# Fitting a nanobody to a Pseudomonas antitoxin domain

A surface that mixes aromatic and aliphatic side chains with carboxylates and hydroxyls poses an awkward problem: a binder has to cover the greasy parts without stranding polar groups away from water. The site here was of that kind, formed by helices and adjoining loops of an antitoxin Xre/MbcA/ParS-like toxin-binding domain-containing protein from an unclassified Pseudomonas. The binder was a 125-residue nanobody (VHH).

Target sequence: MRQLEDTRKPKVLPAETFWREMAFYESGPGLWKAIHVGLSAVFFFRMATLLGLREGALAEMLSIKLSMRRRWSKSGQMSRTESDLLYRIAEVFRDSLSLFEGDVSSAIMWLRTPATALNQIQPAALLTTHVGINLVKAHIGRIEHGVVG

Starting nanobody: DVQLVESGGGSVQAGGSLRLSCAASGKTLRGYSYGWFRQAPGKEREGVAAGRGVDGSTYYADSVKGRFTVSLDNAENTVYLQMNSLKPEDTALYYCAAGRFFPGNLLAPEKYDYWGQGTQVTVSS

All structures and all gains or losses in binding were computed, and none was checked by experiment. Residues are numbered sequentially along each chain, not by an antibody scheme.

In the starting model, R30 of the nanobody's CDR1 hydrogen-bonded to the backbone of target S98 and lay against I143 and E144. V54 of CDR2 rested on target F100 and W110, while CDR3 contributed R100, F101 and P103. Each variant was made from, and compared with, the baseline, meaning the best design up to that point.

## CDR1 beside target E101

The substitution K27H, in CDR1, was predicted to boost binding. The lysine had only grazed E101, in a target loop, whereas the histidine lay against that glutamate and hydrogen-bonded to it. A lysine might seem the natural partner for an acid, but the shorter, less flexible histidine probably held a donor in a more useful place. H27 became part of the baseline.

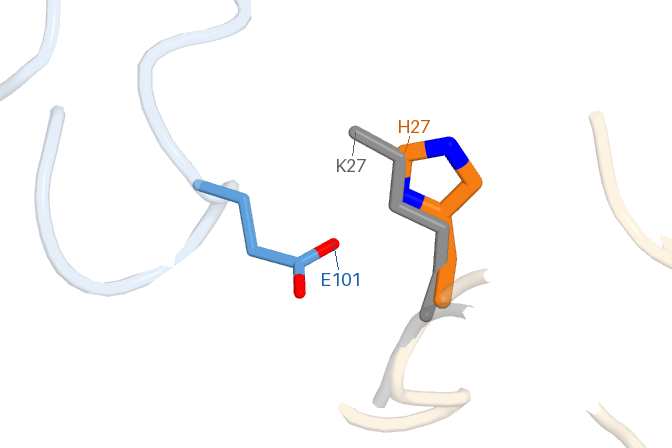
K27H beside target E101, with the old side chain in gray, the new one in orange and the target residue in blue. Dashes in these pictures mark polar contacts in a single prediction; the text goes by what most predictions agree on, which may be fewer bonds.

## CDR3 and the surface around target M109

With F101W in CDR3, computed binding went down. The phenylalanine had nestled among target F100, S106, M109, W110 and T113, and tryptophan kept those neighbours except for S106. The larger ring system apparently fitted this largely hydrophobic patch less well, so F101 stayed.

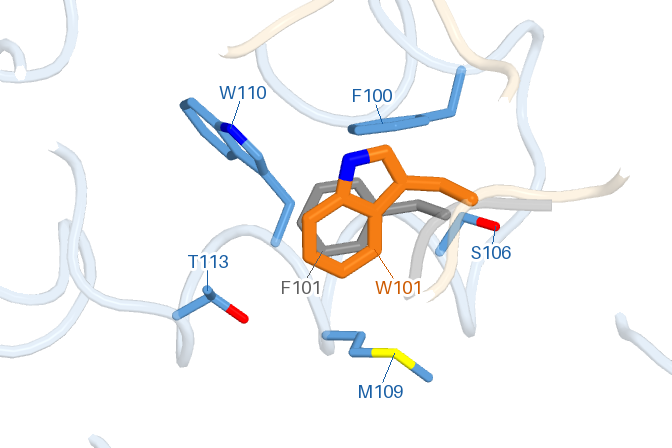
F101W with target F100, S106, M109, W110 and T113.

R100L, one position earlier in CDR3, ranked far lower than the baseline. The arginine had formed a salt bridge with target D103, hydrogen-bonded to S105 and leaned on P10. The leucine variant could not be placed reliably on the target, so its contacts were unknown, but a hydrocarbon side chain can supply neither the charge nor the hydrogen bond.

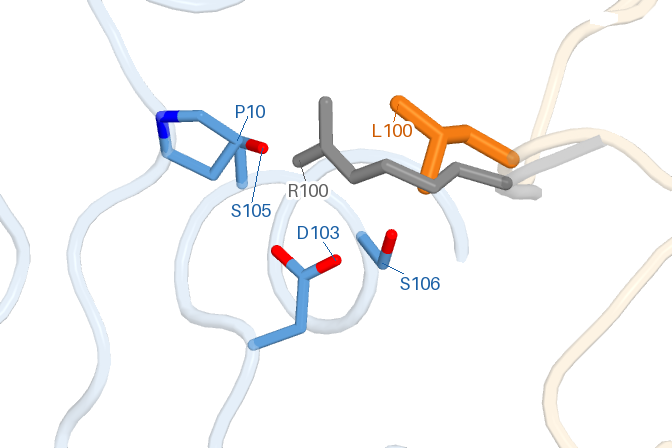
R100L, laid onto the earlier design's pose, with target P10, D103, S105 and S106.

Predicted affinity fell sharply with F101V, and no dependable model of the complex emerged. Valine is hydrophobic, but it is short and branches close to the backbone. It probably could not span the surface from target F100 to T113 that the phenyl ring had covered.

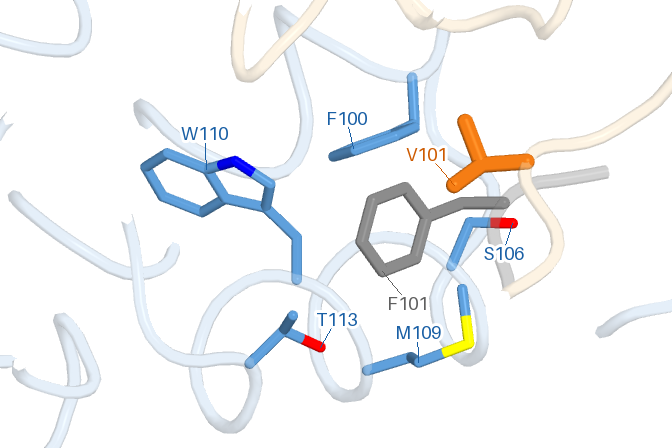
F101V amid target F100, S106, M109, W110 and T113.

The R100M variant gave a large predicted loss, with its position on the target left uncertain. Methionine mimics the long, flexible stem of arginine but lacks the guanidinium tip. This suggested that length was not enough, and that the polar bonds to target D103 and S105 were what made the arginine valuable.

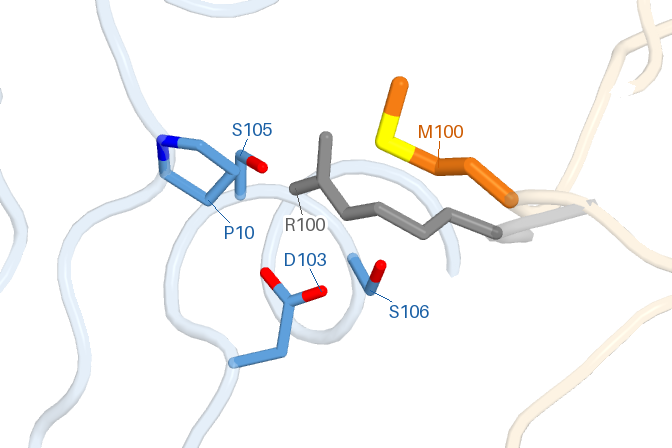
R100M superimposed on the earlier design's pose, near target P10, D103, S105 and S106.

Further along CDR3, P103H was predicted to diminish binding greatly. In the baseline, the proline sat against target M109 and T113; with histidine, there was no trustworthy bound arrangement to inspect. Proline both offers a compact nonpolar surface and restrains the backbone, and the loss of either could have been responsible.

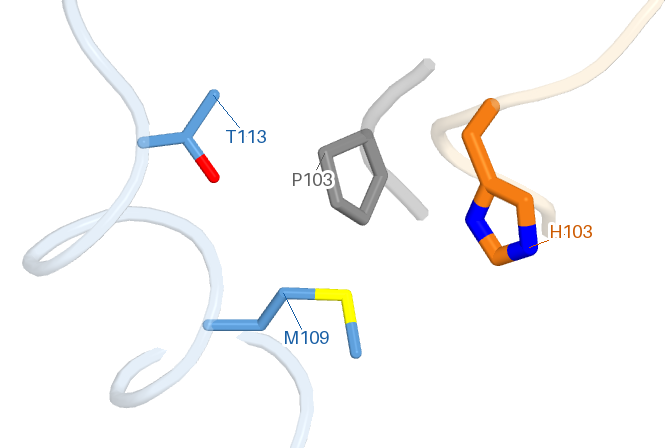
P103H next to target M109 and T113.

## The CDR loops around target F100 and W110

G31K, in CDR1, sent computed binding far down. The glycine had only brushed target L99 and F100. The lysine hydrogen-bonded to the backbone of target S98 and L99, lay against L99 and E101, and formed a salt bridge with E144, all of which looked attractive locally. However, the nanobody shifted, and its R30 traded a hydrogen bond to the target's S98 backbone for one to the E144 backbone. Making room for a side chain may have cost more than the new bonds repaid.

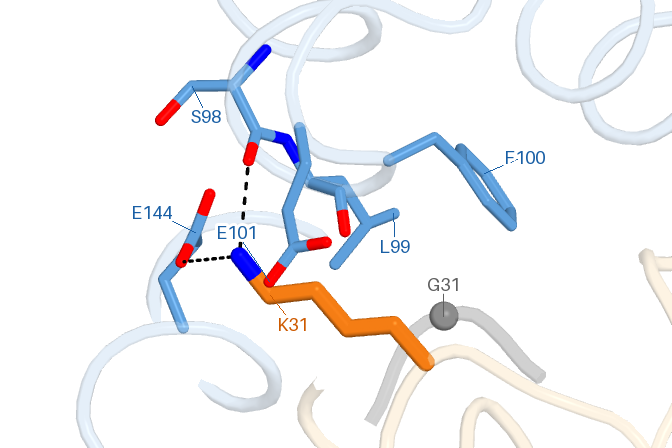
G31K with target S98, L99, F100, E101 and E144.

The paired CDR3 substitutions F101N and F102N ranked far lower, and the variant had no well-defined placement. Binder F102 had made only glancing contact with target M109, so putting a small polar amide in place of the well-seated F101 was the likelier cause. The two effects were not separated, though.

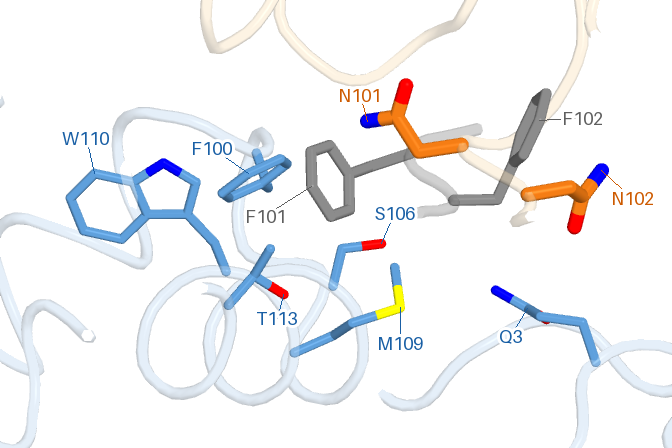
F101N and F102N with target Q3, F100, S106, M109, W110 and T113.

In CDR2, G53P together with D55E produced a large predicted loss. Neither original residue had touched the target consistently. The proline now skimmed target I143, the glutamate skimmed W110, A115 and T116, and the nanobody's V54 gained contact with target I143. These contacts did not explain the loss. Proline may have strained a loop that relied on glycine's flexibility, but it was not tried alone.

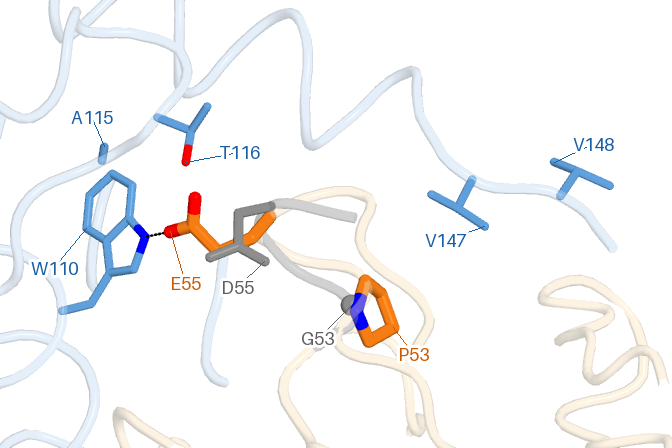
G53P and D55E near target W110, A115, T116, V147 and V148.

For F101I, predicted affinity dropped steeply, and the modelling did not settle on a credible complex. Isoleucine is a carbon larger than valine and strongly hydrophobic, yet it also failed to stand in for phenylalanine. The patch around target M109 and W110 seemed to call for the reach and flat face of a ring.

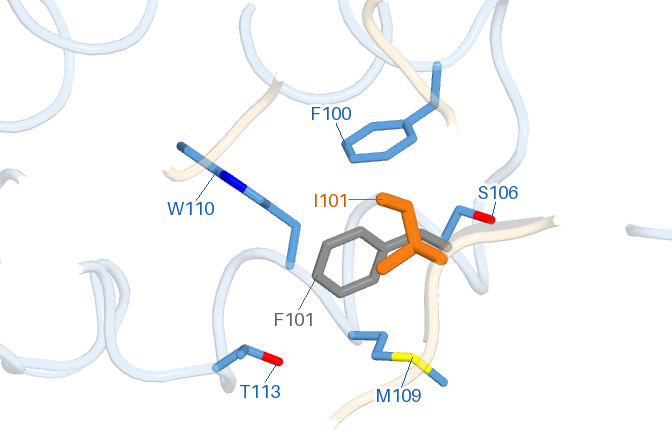
F101I among target F100, S106, M109, W110 and T113.

Combining T28R in CDR1 with G56S in CDR2 made computed binding go up. The threonine had rested against target E101, and the arginine kept that contact while adding a hydrogen bond to E101 through its own backbone. The serine lightly touched target V148, where glycine had had no steady partner, and binder R30 gained a salt bridge with target E144. Extra positive charge plausibly suited this acidic neighbourhood, but neither substitution could be credited alone. Both were carried forward.

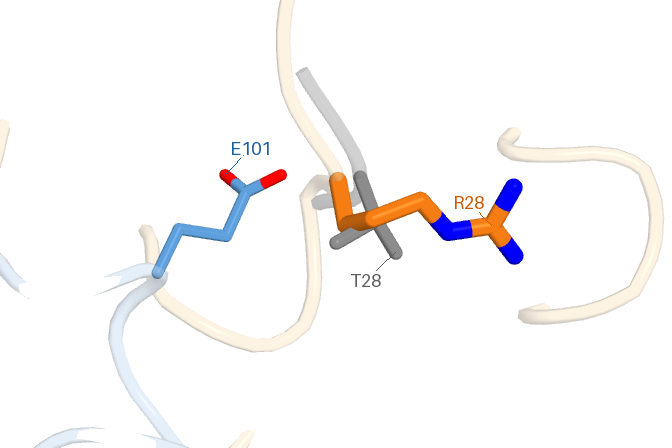
T28R beside target E101.

Against this new baseline, F101L ranked far lower. Leucine still met target F100 and M109 but no longer reached S106, W110 or T113. The nanobody also moved, and its R30 lost the salt bridge with target E144. Together with the valine and isoleucine results, this suggested that the phenyl ring helped set the position of the whole binder.

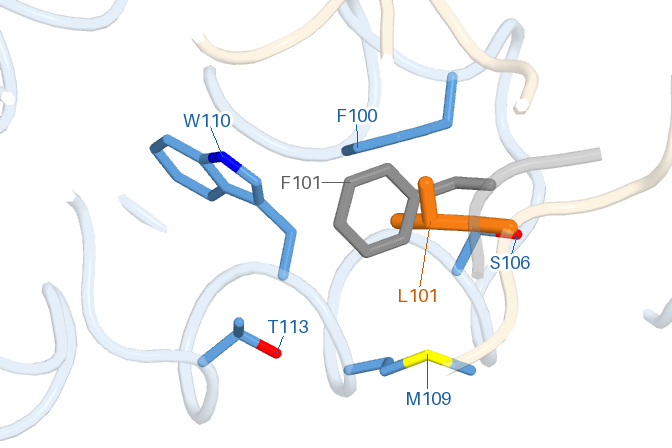
F101L with target F100, S106, M109, W110 and T113.

A variant carrying both R100V and F101R was predicted to bind much more weakly, and its bound geometry was unresolved. CDR3 still had an arginine, one place along, so its net charge was unchanged. Presumably the location of that charge mattered: valine could not pair with target D103, and arginine had replaced the ring that covered the hydrophobic patch.

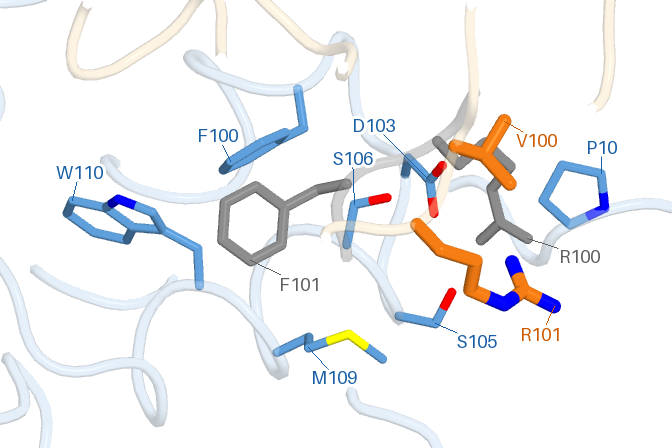
R100V and F101R, laid onto the earlier design's pose, with target P10, F100, D103, S105, S106, M109 and W110.

R100G brought a large predicted loss and no convincing fit to the target. Glycine removed the side chain that had reached target P10, D103 and S105, and may also have loosened the loop. Since leucine, methionine and glycine had all fared badly, the missing guanidinium was the simplest shared explanation.

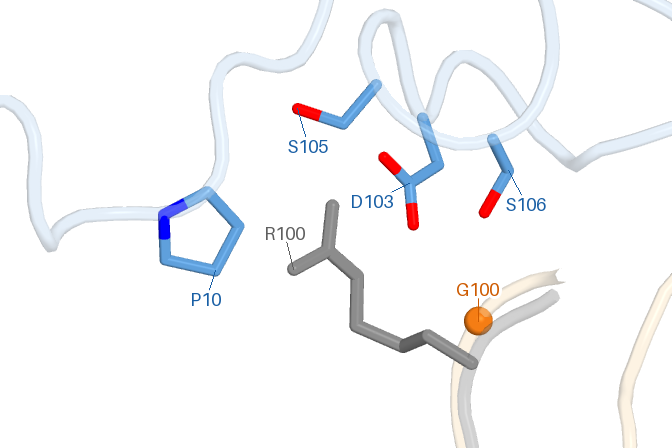
R100G near target P10, D103, S105 and S106.

## CDR2 near target W110 and T116

Computed binding went down sharply with V54L. The valine had sat against target F100 and W110, and leucine kept both while also reaching I143. Elsewhere, the nanobody's F101 lost its contact with target S106. The extra bulk may have eased CDR3 out of its seat, although so small a change in contacts only partly accounted for so large a drop.

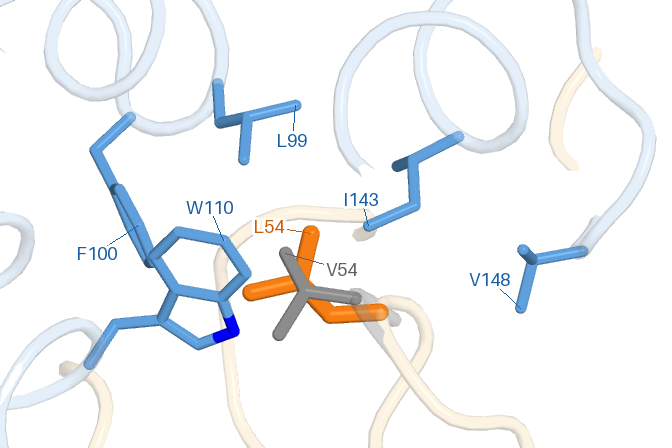
V54L with target L99, F100, W110, I143 and V148.

S57N, also in CDR2, gave a predicted gain. The serine had made no lasting contact with the target, while the asparagine hydrogen-bonded to T116 in a target loop. Its amide extends further than a serine hydroxyl, which probably let it bridge the gap to a polar partner. N57 joined the baseline.

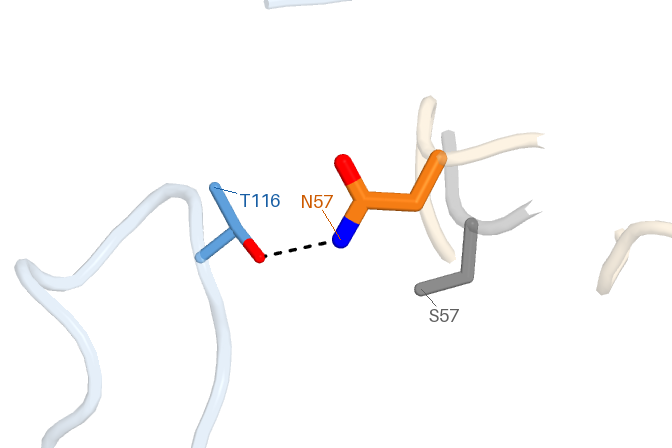
S57N beside target T116.

## CDR1 and CDR2 near target S98 and L99

R30L in CDR1, made together with V54R in CDR2, ranked far lower. In the current baseline, R30 hydrogen-bonded to the backbone of target S98 and lay along I143, while binder V54 was surrounded by target L99, F100, W110 and I143. The variant yielded no reliable complex. It removed a hydrogen-bond donor at one position and put a bulky charge in greasy surroundings at the other, and either could have done the damage.

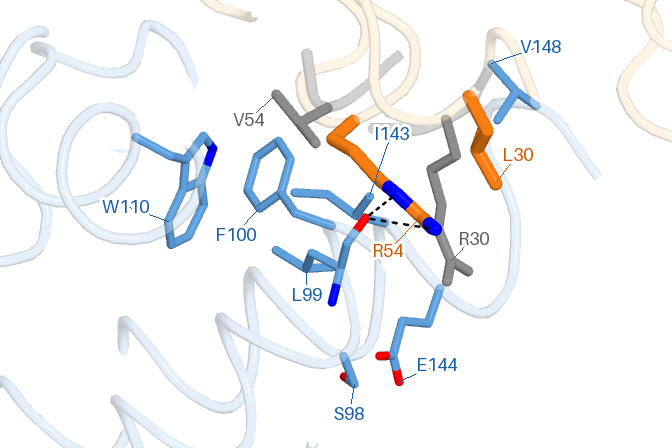
R30L and V54R with target S98, L99, F100, W110, I143, E144 and V148.

With G31N in CDR1, predicted affinity fell a long way. Where glycine had hardly met the target, asparagine hydrogen-bonded to the target's L99 backbone and pressed against F100 and E101. Its neighbours lost out, however. Binder R28 gave up both its hydrogen bond and its packing with target E101, and binder R30 again switched from the backbone of target S98 to that of E144. Lysine and asparagine had thus displaced the same bond, which pointed to a lack of room at position 31.

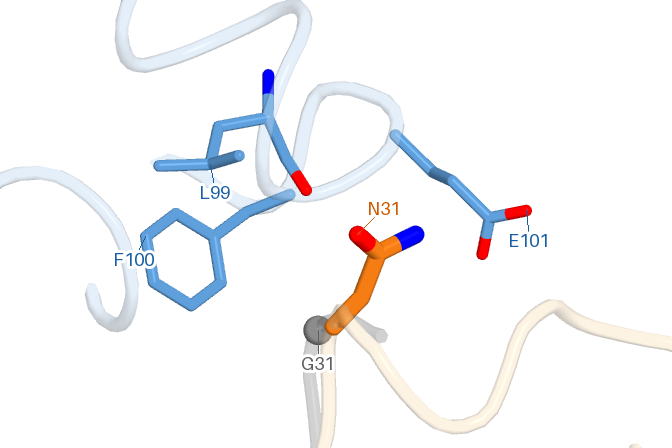
G31N next to target L99, F100 and E101.

## The interface as a whole

The best design carried K27H, T28R, G56S and S57N. It ranked far higher than the starting nanobody, and its interface was predicted with confidence. The salt bridge between binder R30 and target E144, seen in an earlier baseline, was absent from this model.

Final nanobody: DVQLVESGGGSVQAGGSLRLSCAASGHRLRGYSYGWFRQAPGKEREGVAAGRGVDSNTYYADSVKGRFTVSLDNAENTVYLQMNSLKPEDTALYYCAAGRFFPGNLLAPEKYDYWGQGTQVTVSS

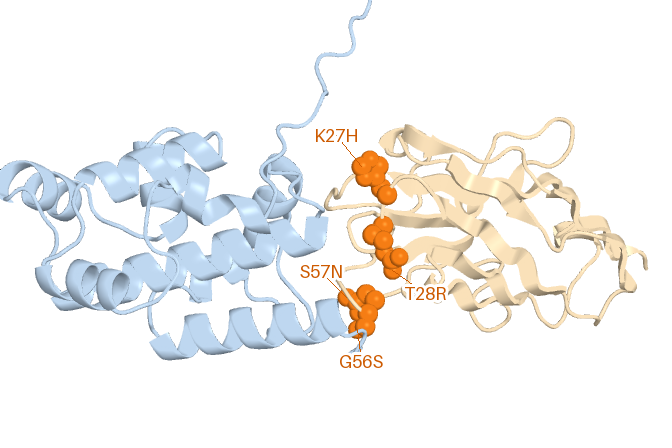
The whole final complex, with the target in pale blue, the nanobody in pale orange and the side chains that differ from the start as orange spheres.

For this target, the predictions favored a closely fitted hydrophobic centre. On the binder, that meant phenylalanine at 101 against the target's F100, M109 and W110, a compact valine at 54 against the same aromatic residues, and proline at 103 on target M109. They also favored arginine at binder position 100, to pair with target D103 and S105, and an undisturbed hydrogen bond from binder R30 to the target's S98 backbone, although R30 was never changed alone.

The predicted gains came from polar residues around that centre: binder H27 at target E101, binder N57 at target T116, and the binder's R28 and S56 taken as a pair. The predictions argued against aliphatic or larger replacements for F101, neutral residues at 100, histidine at 103, extra bulk at 31 or 54, and the combination of G53P with D55E. New contacts were favored where they extended the interface and left its existing anchors in place.